Side-chain requirements of an antibody Fv directed at a thioredoxin family protein

A surface that mixes hydrocarbon with charge poses a chemical problem: covering its nonpolar groups is favorable, but stripping water from the charges beside them is costly. The site considered here, on a thioredoxin family protein from Eubacteriales, is such a surface, formed from a strand, adjoining loops and helices bearing several acidic residues. All structures and binding effects described below are predicted by computation, and none is measured.

Target sequence: MEIKILGTGCPKCRTIEENLEIALKELNIKAEVTSEGKLAEIVRYGVMITPALAIDDKVVYAGGKALSVEELKDLLAAVQADQ

Starting antibody Fv: VH: QVQLVQSGAEVKKPGSSVKVSCKASGYNFTYLSISWVRQAPGQGLEYLGIIYPKNGKTNYNEKFKGRVTITADKSTSTAYMELSSLRSEDTAVYYCARFANLPFLINYSSFVWGQGTMVTVSS VL: DVVMTQSPLSLPVTLGQPASISCRSSQSLLNSNGITALYWFQQRPGQSPRRLIYEASNRHSGVPDRFSGSGSGTDFTLKISRVEAEDVGVYYCMQNVQVPYTFGQGTKLEIK

Structure prediction before any mutation:
Amino acid sequence: MEIKILGTGCPKCRTIEENLEIALKELNIKAEVTSEGKLAEIVRYGVMITPALAIDDKVVYAGGKALSVEELKDLLAAVQADQ
Amino acid sequence: QVQLVQSGAEVKKPGSSVKVSCKASGYNFTYLSISWVRQAPGQGLEYLGIIYPKNGKTNYNEKFKGRVTITADKSTSTAYMELSSLRSEDTAVYYCARFANLPFLINYSSFVWGQGTMVTVSS
Amino acid sequence: DVVMTQSPLSLPVTLGQPASISCRSSQSLLNSNGITALYWFQQRPGQSPRRLIYEASNRHSGVPDRFSGSGSGTDFTLKISRVEAEDVGVYYCMQNVQVPYTFGQGTKLEIK
Repeated sequence: MEIKILGTGCPKCRTIEENLEIALKELNIKAEVTSEGKLAEIVRYGVMITPALAIDDKVVYAGGKALSVEELKDLLAAVQADQ
Repeated sequence: QVQLVQSGAEVKKPGSSVKVSCKASGYNFTYLSISWVRQAPGQGLEYLGIIYPKNGKTNYNEKFKGRVTITADKSTSTAYMELSSLRSEDTAVYYCARFANLPFLINYSSFVWGQGTMVTVSS
Repeated sequence: DVVMTQSPLSLPVTLGQPASISCRSSQSLLNSNGITALYWFQQRPGQSPRRLIYEASNRHSGVPDRFSGSGSGTDFTLKISRVEAEDVGVYYCMQNVQVPYTFGQGTKLEIK
């Protein structure tokens, strides 16, 4: 599983990154996590508000809030269910 | 990875009860509701009810006239459906399923079906 | 309760030809989040139902692109552009806009 955080350097972006690491650890999910901070690349994903998340190059969240650890666990479980 | 695994087939007599289990794995059991659906032989899908494991709240299809009880055990990540006062027309495959989507999730669906449990009611 | 009505209930199709299944709801399936809460499931003989289309028009992962969904409000369609032998089974629409969730009667797709 490859997870890309769209947006870096903002407080919400740092918070979602930290919460994502905790959520992955609590669920024992192995994932490669990367960040994209360049506006041109974020817009190429069709994202207008950060933070957003892409999993395996598919945008799965674009709400612009720092999702909680529990919300991220729900999101990860849902993505795994589809596989 | 995410699975709903149900208990095995059952043969029951009219007037008795059956309790079917549905063990969830690959996610935190309390995150999403569990629904129960049945399918009589050669018939369509019929909704029985739903449980929200976080708080144990339930909602039942009125068609079952209070004969259905759905419970959840968080310690074992298992939902249960009990149908009482069984009749021959209750012969069906019983499914547990997740039919809930997260409001903030896009481009994915979190739906999962269990494998089904055949319940046969005969004298 | 939301009534879901499918047509046809029986659909014999020649291999390689298109198929179309209608689902109509007794009320709008647009939920409070702006999502059309209409879903299609496929049930092959002897198997559990499986996910096919979510939110009226989106294919689940692993669903062939010959399947497409369309519609809004109360009128929905599932299309198969070219029917293959593996497509034999029963197709159900479902709503989850309100509890109890409800299903169409099912459409049995058969090869002529």

The prefixes H: and L: mark the antibody's heavy and light chains, each numbered sequentially, and target residues carry no prefix. At the start, CDR-H3 lies against the strand from K58 to Y61 and the helix running through L75 to D82. Each step is made on, and compared with, the running best, initially the starting design.

The first step, H:I106R, gives a far poorer predicted binder. The CDR-H3 isoleucine rests against V59 and V60, and its backbone hydrogen bonds to that of V60. The arginine variant cannot be placed reliably, so its contacts offer no explanation, and the starting design stands.

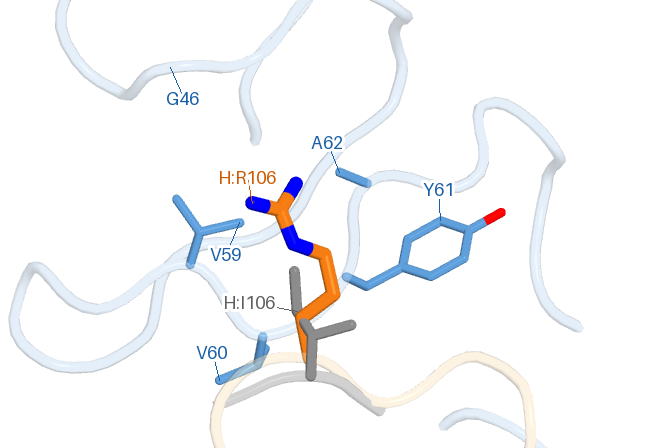
H:I106R near V59, V60 and Y61, with the old side chain gray, the new one orange and target residues blue. Throughout, dashed lines are the polar contacts of just the one model drawn; some don't hold up in repeat predictions, and the text doesn't count them.

H:Y108L leaves predicted binding about the same. In CDR-H3, the tyrosine covers K58, V60, V79 and D82, while leucine exchanges K58 for A78. H:L32 and H:S109 gain contacts, but L:R51 loses its salt bridge to D82. An aliphatic side chain apparently covers this patch adequately, though the change is not kept.

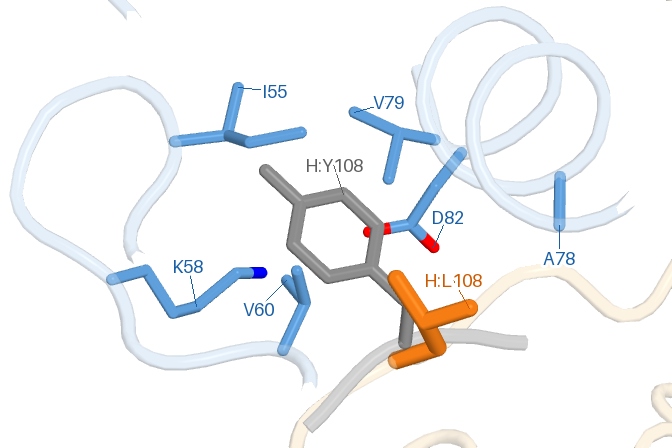
H:Y108L among K58, V60, A78, V79 and D82.

The pair H:F104H/L:S61K is level by the score and is also set aside. The CDR-H3 phenylalanine contacts Y61, L67, E71 and L75. Histidine stays against Y61 and L67 and hydrogen bonds to E71, perhaps offsetting the lost nonpolar contact. In CDR-L2, both serine and lysine only graze the target's C-terminal end.

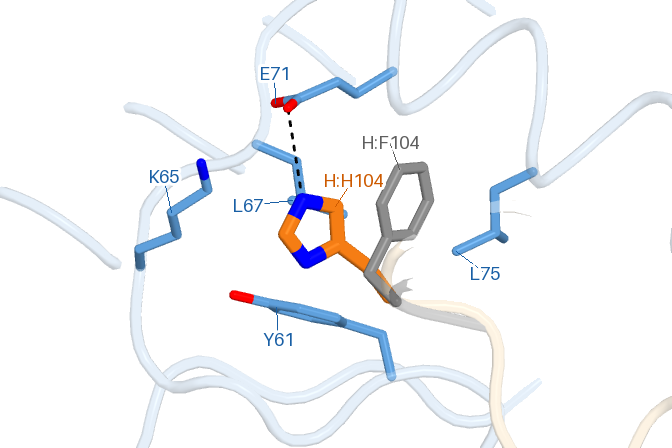
H:F104H beside Y61, L67, E71 and L75.

L:N33Y is predicted to stabilize the complex and enters the running best. The CDR-L1 asparagine has no persistent contact, whereas tyrosine just reaches Y61. The larger ring may extend the edge of the interface, but so light a touch hardly explains the gain.

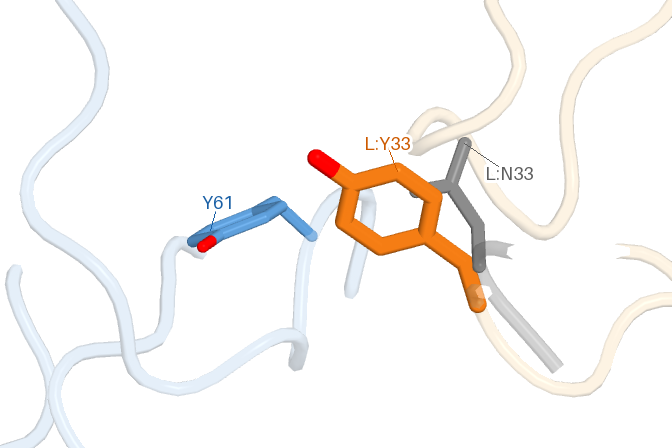
L:N33Y near Y61, with the old binder superimposed on the new pose.

With H:K54R, the design is far inferior by the score. The CDR-H2 lysine forms salt bridges to both E70 and D74. Arginine keeps only the latter, and H:Y31 loses contact with K73. Since the charge is unchanged, the compact ammonium group probably fits between these carboxylates better than a broad guanidinium.

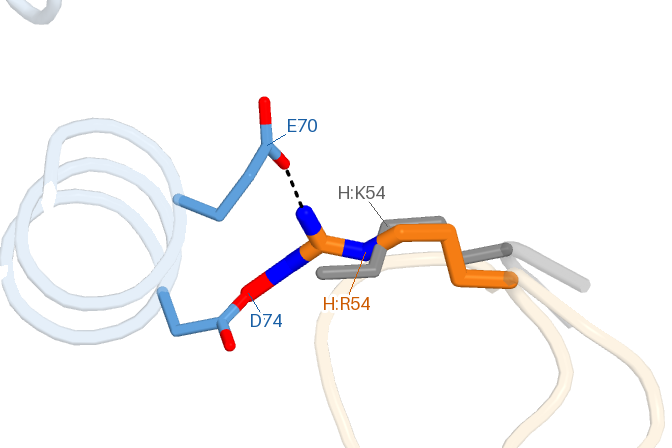
H:K54R with E70 and D74.

H:L102Q yields a poorer predicted binder. This CDR-H3 leucine lies against D74 and L75, and glutamine retains only D74. A polar amide is presumably a worse partner for the hydrocarbon of L75, and leucine stays.

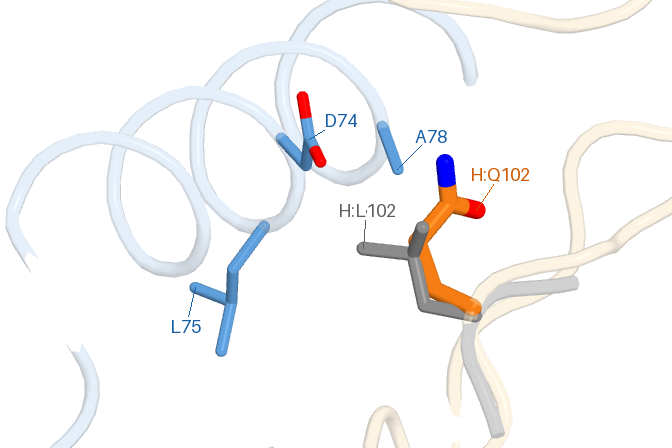
H:L102Q next to D74, L75 and A78.

H:Y31K is predicted to destabilize the complex. In the running best, this CDR-H1 tyrosine spans L27, K73 and A77, whereas lysine turns to D74 and forms a salt bridge. L:H60 gains a hydrogen bond to D82, but H:K54 loses E70, and H:Y27 and H:L32 lose their helix contacts. The new ion pair seems not to repay the loss of broad packing.

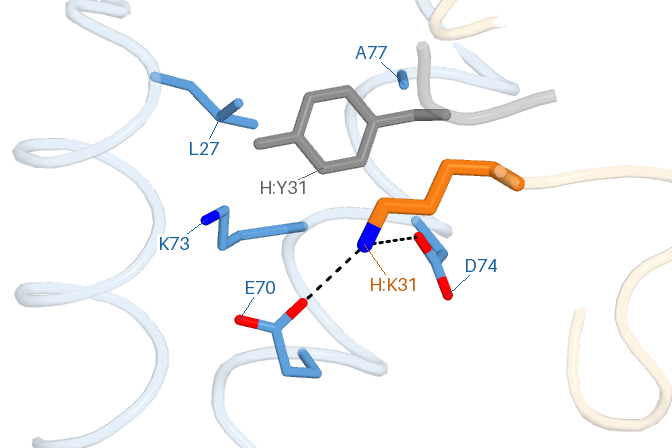
H:Y31K with L27, K73, D74 and A77.

The combination H:N28L/H:I106R is superior by the score, and both changes are carried forward. In CDR-H1, asparagine only brushes L27, while leucine settles against L27 and A77. Arginine gives up the isoleucine's contacts with V59 and Y61 but preserves the packing and backbone hydrogen bond at V60. Elsewhere, H:Y52 hydrogen bonds to D74, and D82 gains a salt bridge from H:R98 and a hydrogen bond from the H:S109 backbone. This step cannot apportion the credit, but its contrast with the first suggests that the effect of H:I106R depends on the surrounding sequence.

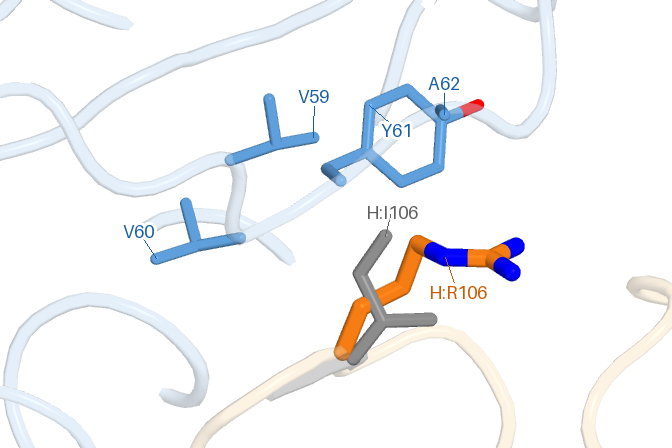
H:I106R alongside V59, V60, Y61 and A62.

H:F99H makes a better predicted binder and joins the running best. Neither side chain at this CDR-H3 position holds a steady contact with the target. Nearby, H:R98 gains a hydrogen bond to the A81 backbone, H:R106 reaches V59 and H:Y108 reaches A78, while H:N107 and H:S109 lose backbone hydrogen bonds. An indirect effect on loop shape is plausible.

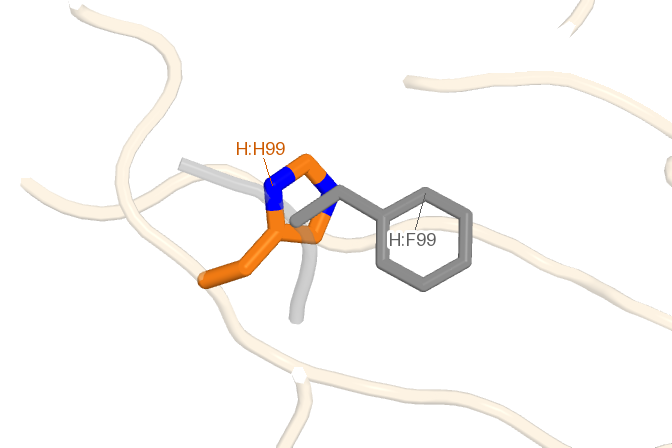
H:F99H, with no target residue close enough to be drawn.

H:R106W is predicted to destabilize the complex greatly. Tryptophan touches V59 but loses the arginine's packing and backbone hydrogen bond at V60. Contacts around D74 rearrange, H:L102 leaves L75 and H:F104 leaves E71. The bulky indole may push the loop out of register with the strand.

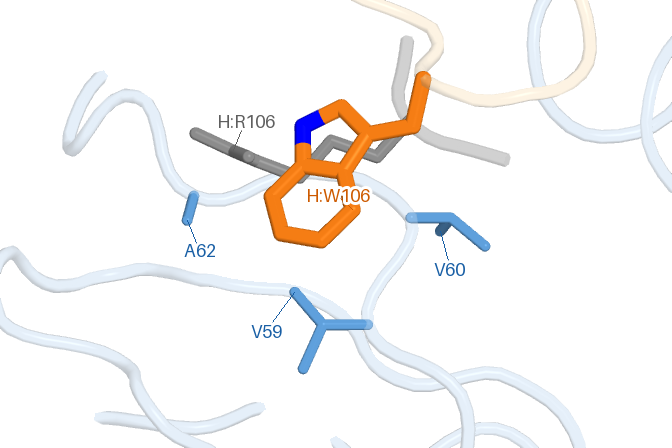
H:R106W near V59, V60 and A62.

A far poorer predicted binder results from H:F104R. Arginine forms a salt bridge with E71 but abandons the ring's contacts with Y61 and L67, while H:L105 and H:R106 lose packing along the strand. Given the tolerance of histidine, a polar bond to E71 appears acceptable as long as Y61 and L67 remain covered.

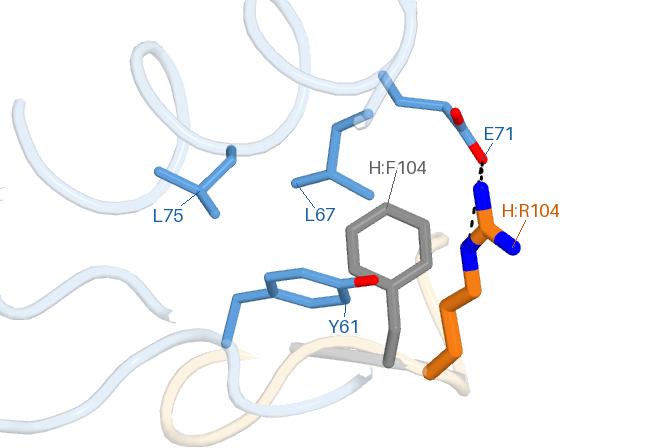
H:F104R among Y61, L67, E71 and L75.

H:R98N/H:F104L is markedly inferior by the score. At the base of CDR-H3, asparagine makes none of the arginine's contacts with A81 and D82. Leucine keeps Y61 but loses L67 and E71, and H:L102 shifts from L75 to E71. Both replacements may be too short, although their effects cannot be separated here.

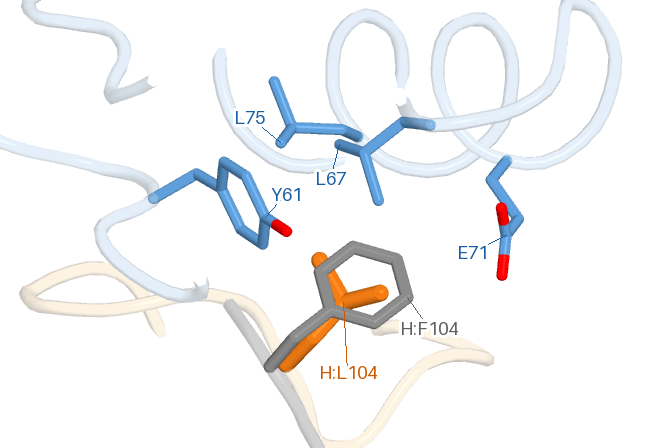
H:F104L with Y61, L67, E71 and L75.

H:L28S has no appreciable effect on predicted stability, and leucine is retained. Serine merely skims A77, where leucine lies against both L27 and A77, so this peripheral packing seems to contribute little.

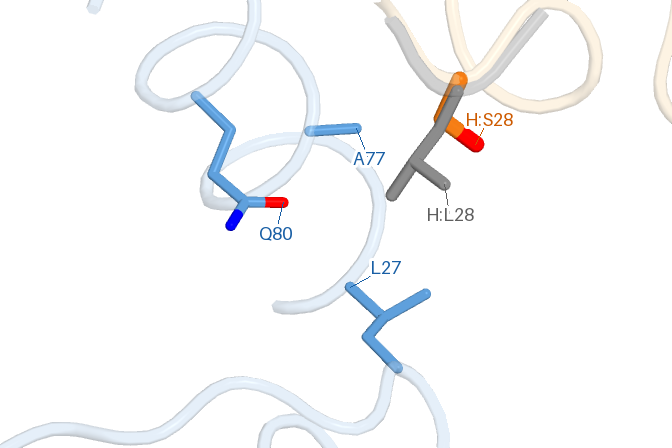
H:L28S near L27, A77 and Q80.

H:R98Y produces a much poorer predicted binder. Arginine rests on A81, hydrogen bonds to its backbone and pairs with D82, whereas tyrosine scarcely reaches either residue. New bonds from H:Q1 to Q83 and from H:K54 to D74 do not compensate. A cation probably suits this spot because the C-terminal end of a helix exposes carbonyl oxygens, here beside a carboxylate.

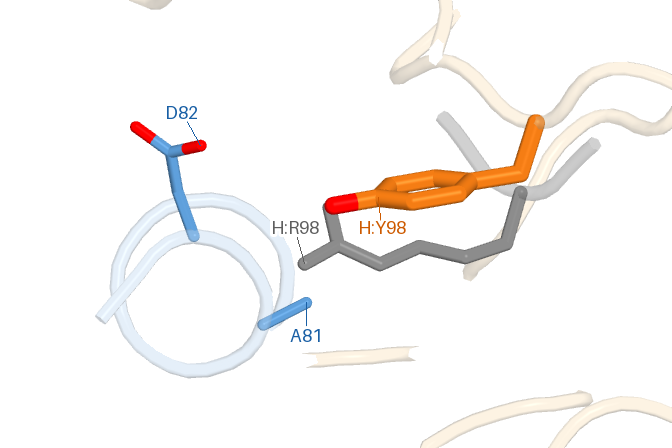
H:R98Y beside A81 and D82.

By the score, H:N107Y is about equal to the running best, which is unchanged. The CDR-H3 asparagine contacts K58 and hydrogen bonds to the V59 backbone. Tyrosine keeps K58 and replaces that bond with packing against V60, while H:R106 loses V59 and H:K54 gains D74. The exchanges appear to balance.

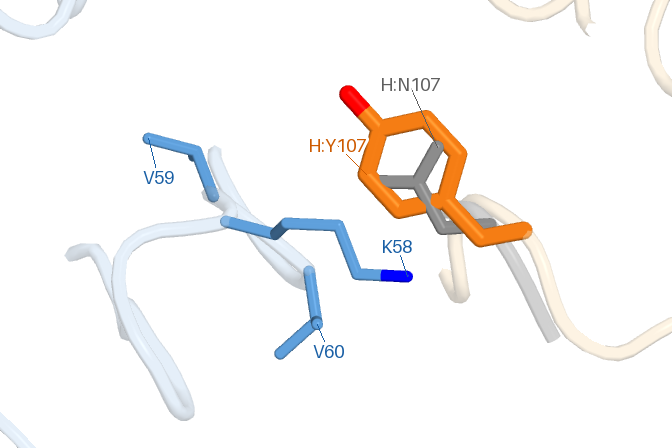
H:N107Y along K58, V59 and V60.

H:R98E is predicted to destabilize the complex severely. Glutamate holds neither A81 nor D82, and H:Y27 also loses A81, although H:K54 again pairs with D74. Repulsion from D82 may contribute, but neutral tyrosine also fares badly, so the loss of the arginine's bonds is the likelier common cause.

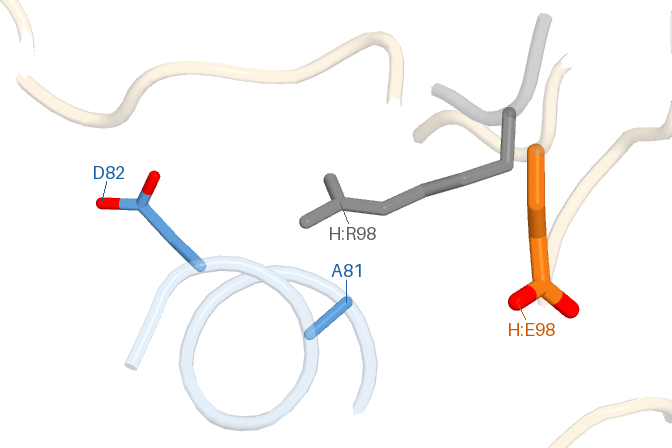
H:R98E with A81 and D82.

The reversion H:L28N gives a comparable predicted binder and is not adopted. Asparagine makes only glancing contact with the leucine's partners, L27 and A77, and H:Y31 gains a hydrogen bond to K73. In this background, then, H:R106 does not appear to need leucine at H:28.

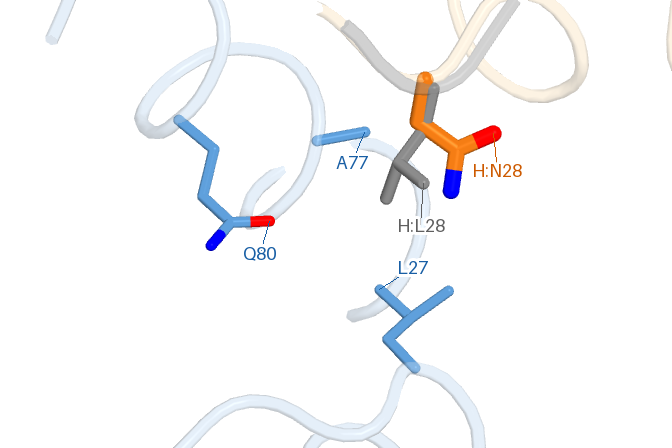
H:L28N near L27, A77 and Q80.

The best design overall carries H:N28L/H:F99H/H:I106R/L:N33Y. It is a far better predicted binder than the start, and its interface is modelled with confidence.

Final sequence: VH: QVQLVQSGAEVKKPGSSVKVSCKASGYLFTYLSISWVRQAPGQGLEYLGIIYPKNGKTNYNEKFKGRVTITADKSTSTAYMELSSLRSEDTAVYYCARHANLPFLRNYSSFVWGQGTMVTVSS VL: DVVMTQSPLSLPVTLGQPASISCRSSQSLLNSYGITALYWFQQRPGQSPRRLIYEASNRHSGVPDRFSGSGSGTDFTLKISRVEAEDVGVYYCMQNVQVPYTFGQGTKLEIK

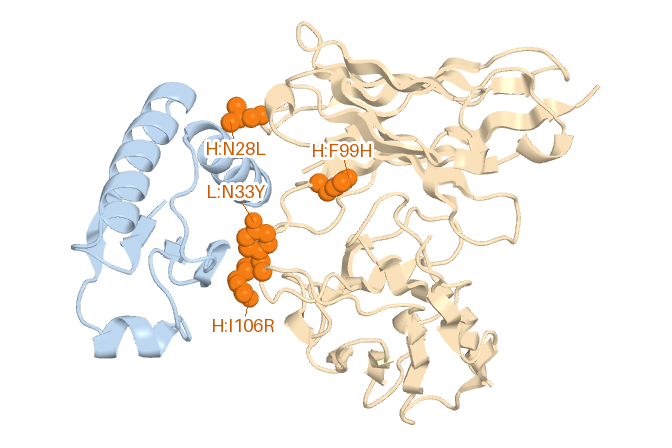
The whole final complex, with the target pale blue, the binder pale orange and side chains that differ from the start as orange spheres.

The predictions favor an interface carried mainly by CDR-H3, with arginine at H:98 to meet A81 and D82, a nonpolar side chain at H:102 against L75, and a ring at H:104 over Y61 and L67. At H:106 they favor preserving the backbone hydrogen bond to V60, which isoleucine does and arginine does in some backgrounds. Along the helices they prefer tyrosine at H:31 and lysine at H:54. Histidine at H:99 and tyrosine at L:33 help with little or no direct contact, while H:28, H:107 and H:108 tolerate the alternatives tried. They disfavor removing the H:98 arginine, placing tryptophan at H:106, treating lysine and arginine as interchangeable at H:54, and trading aromatic packing for a salt bridge simply because an acidic residue lies nearby.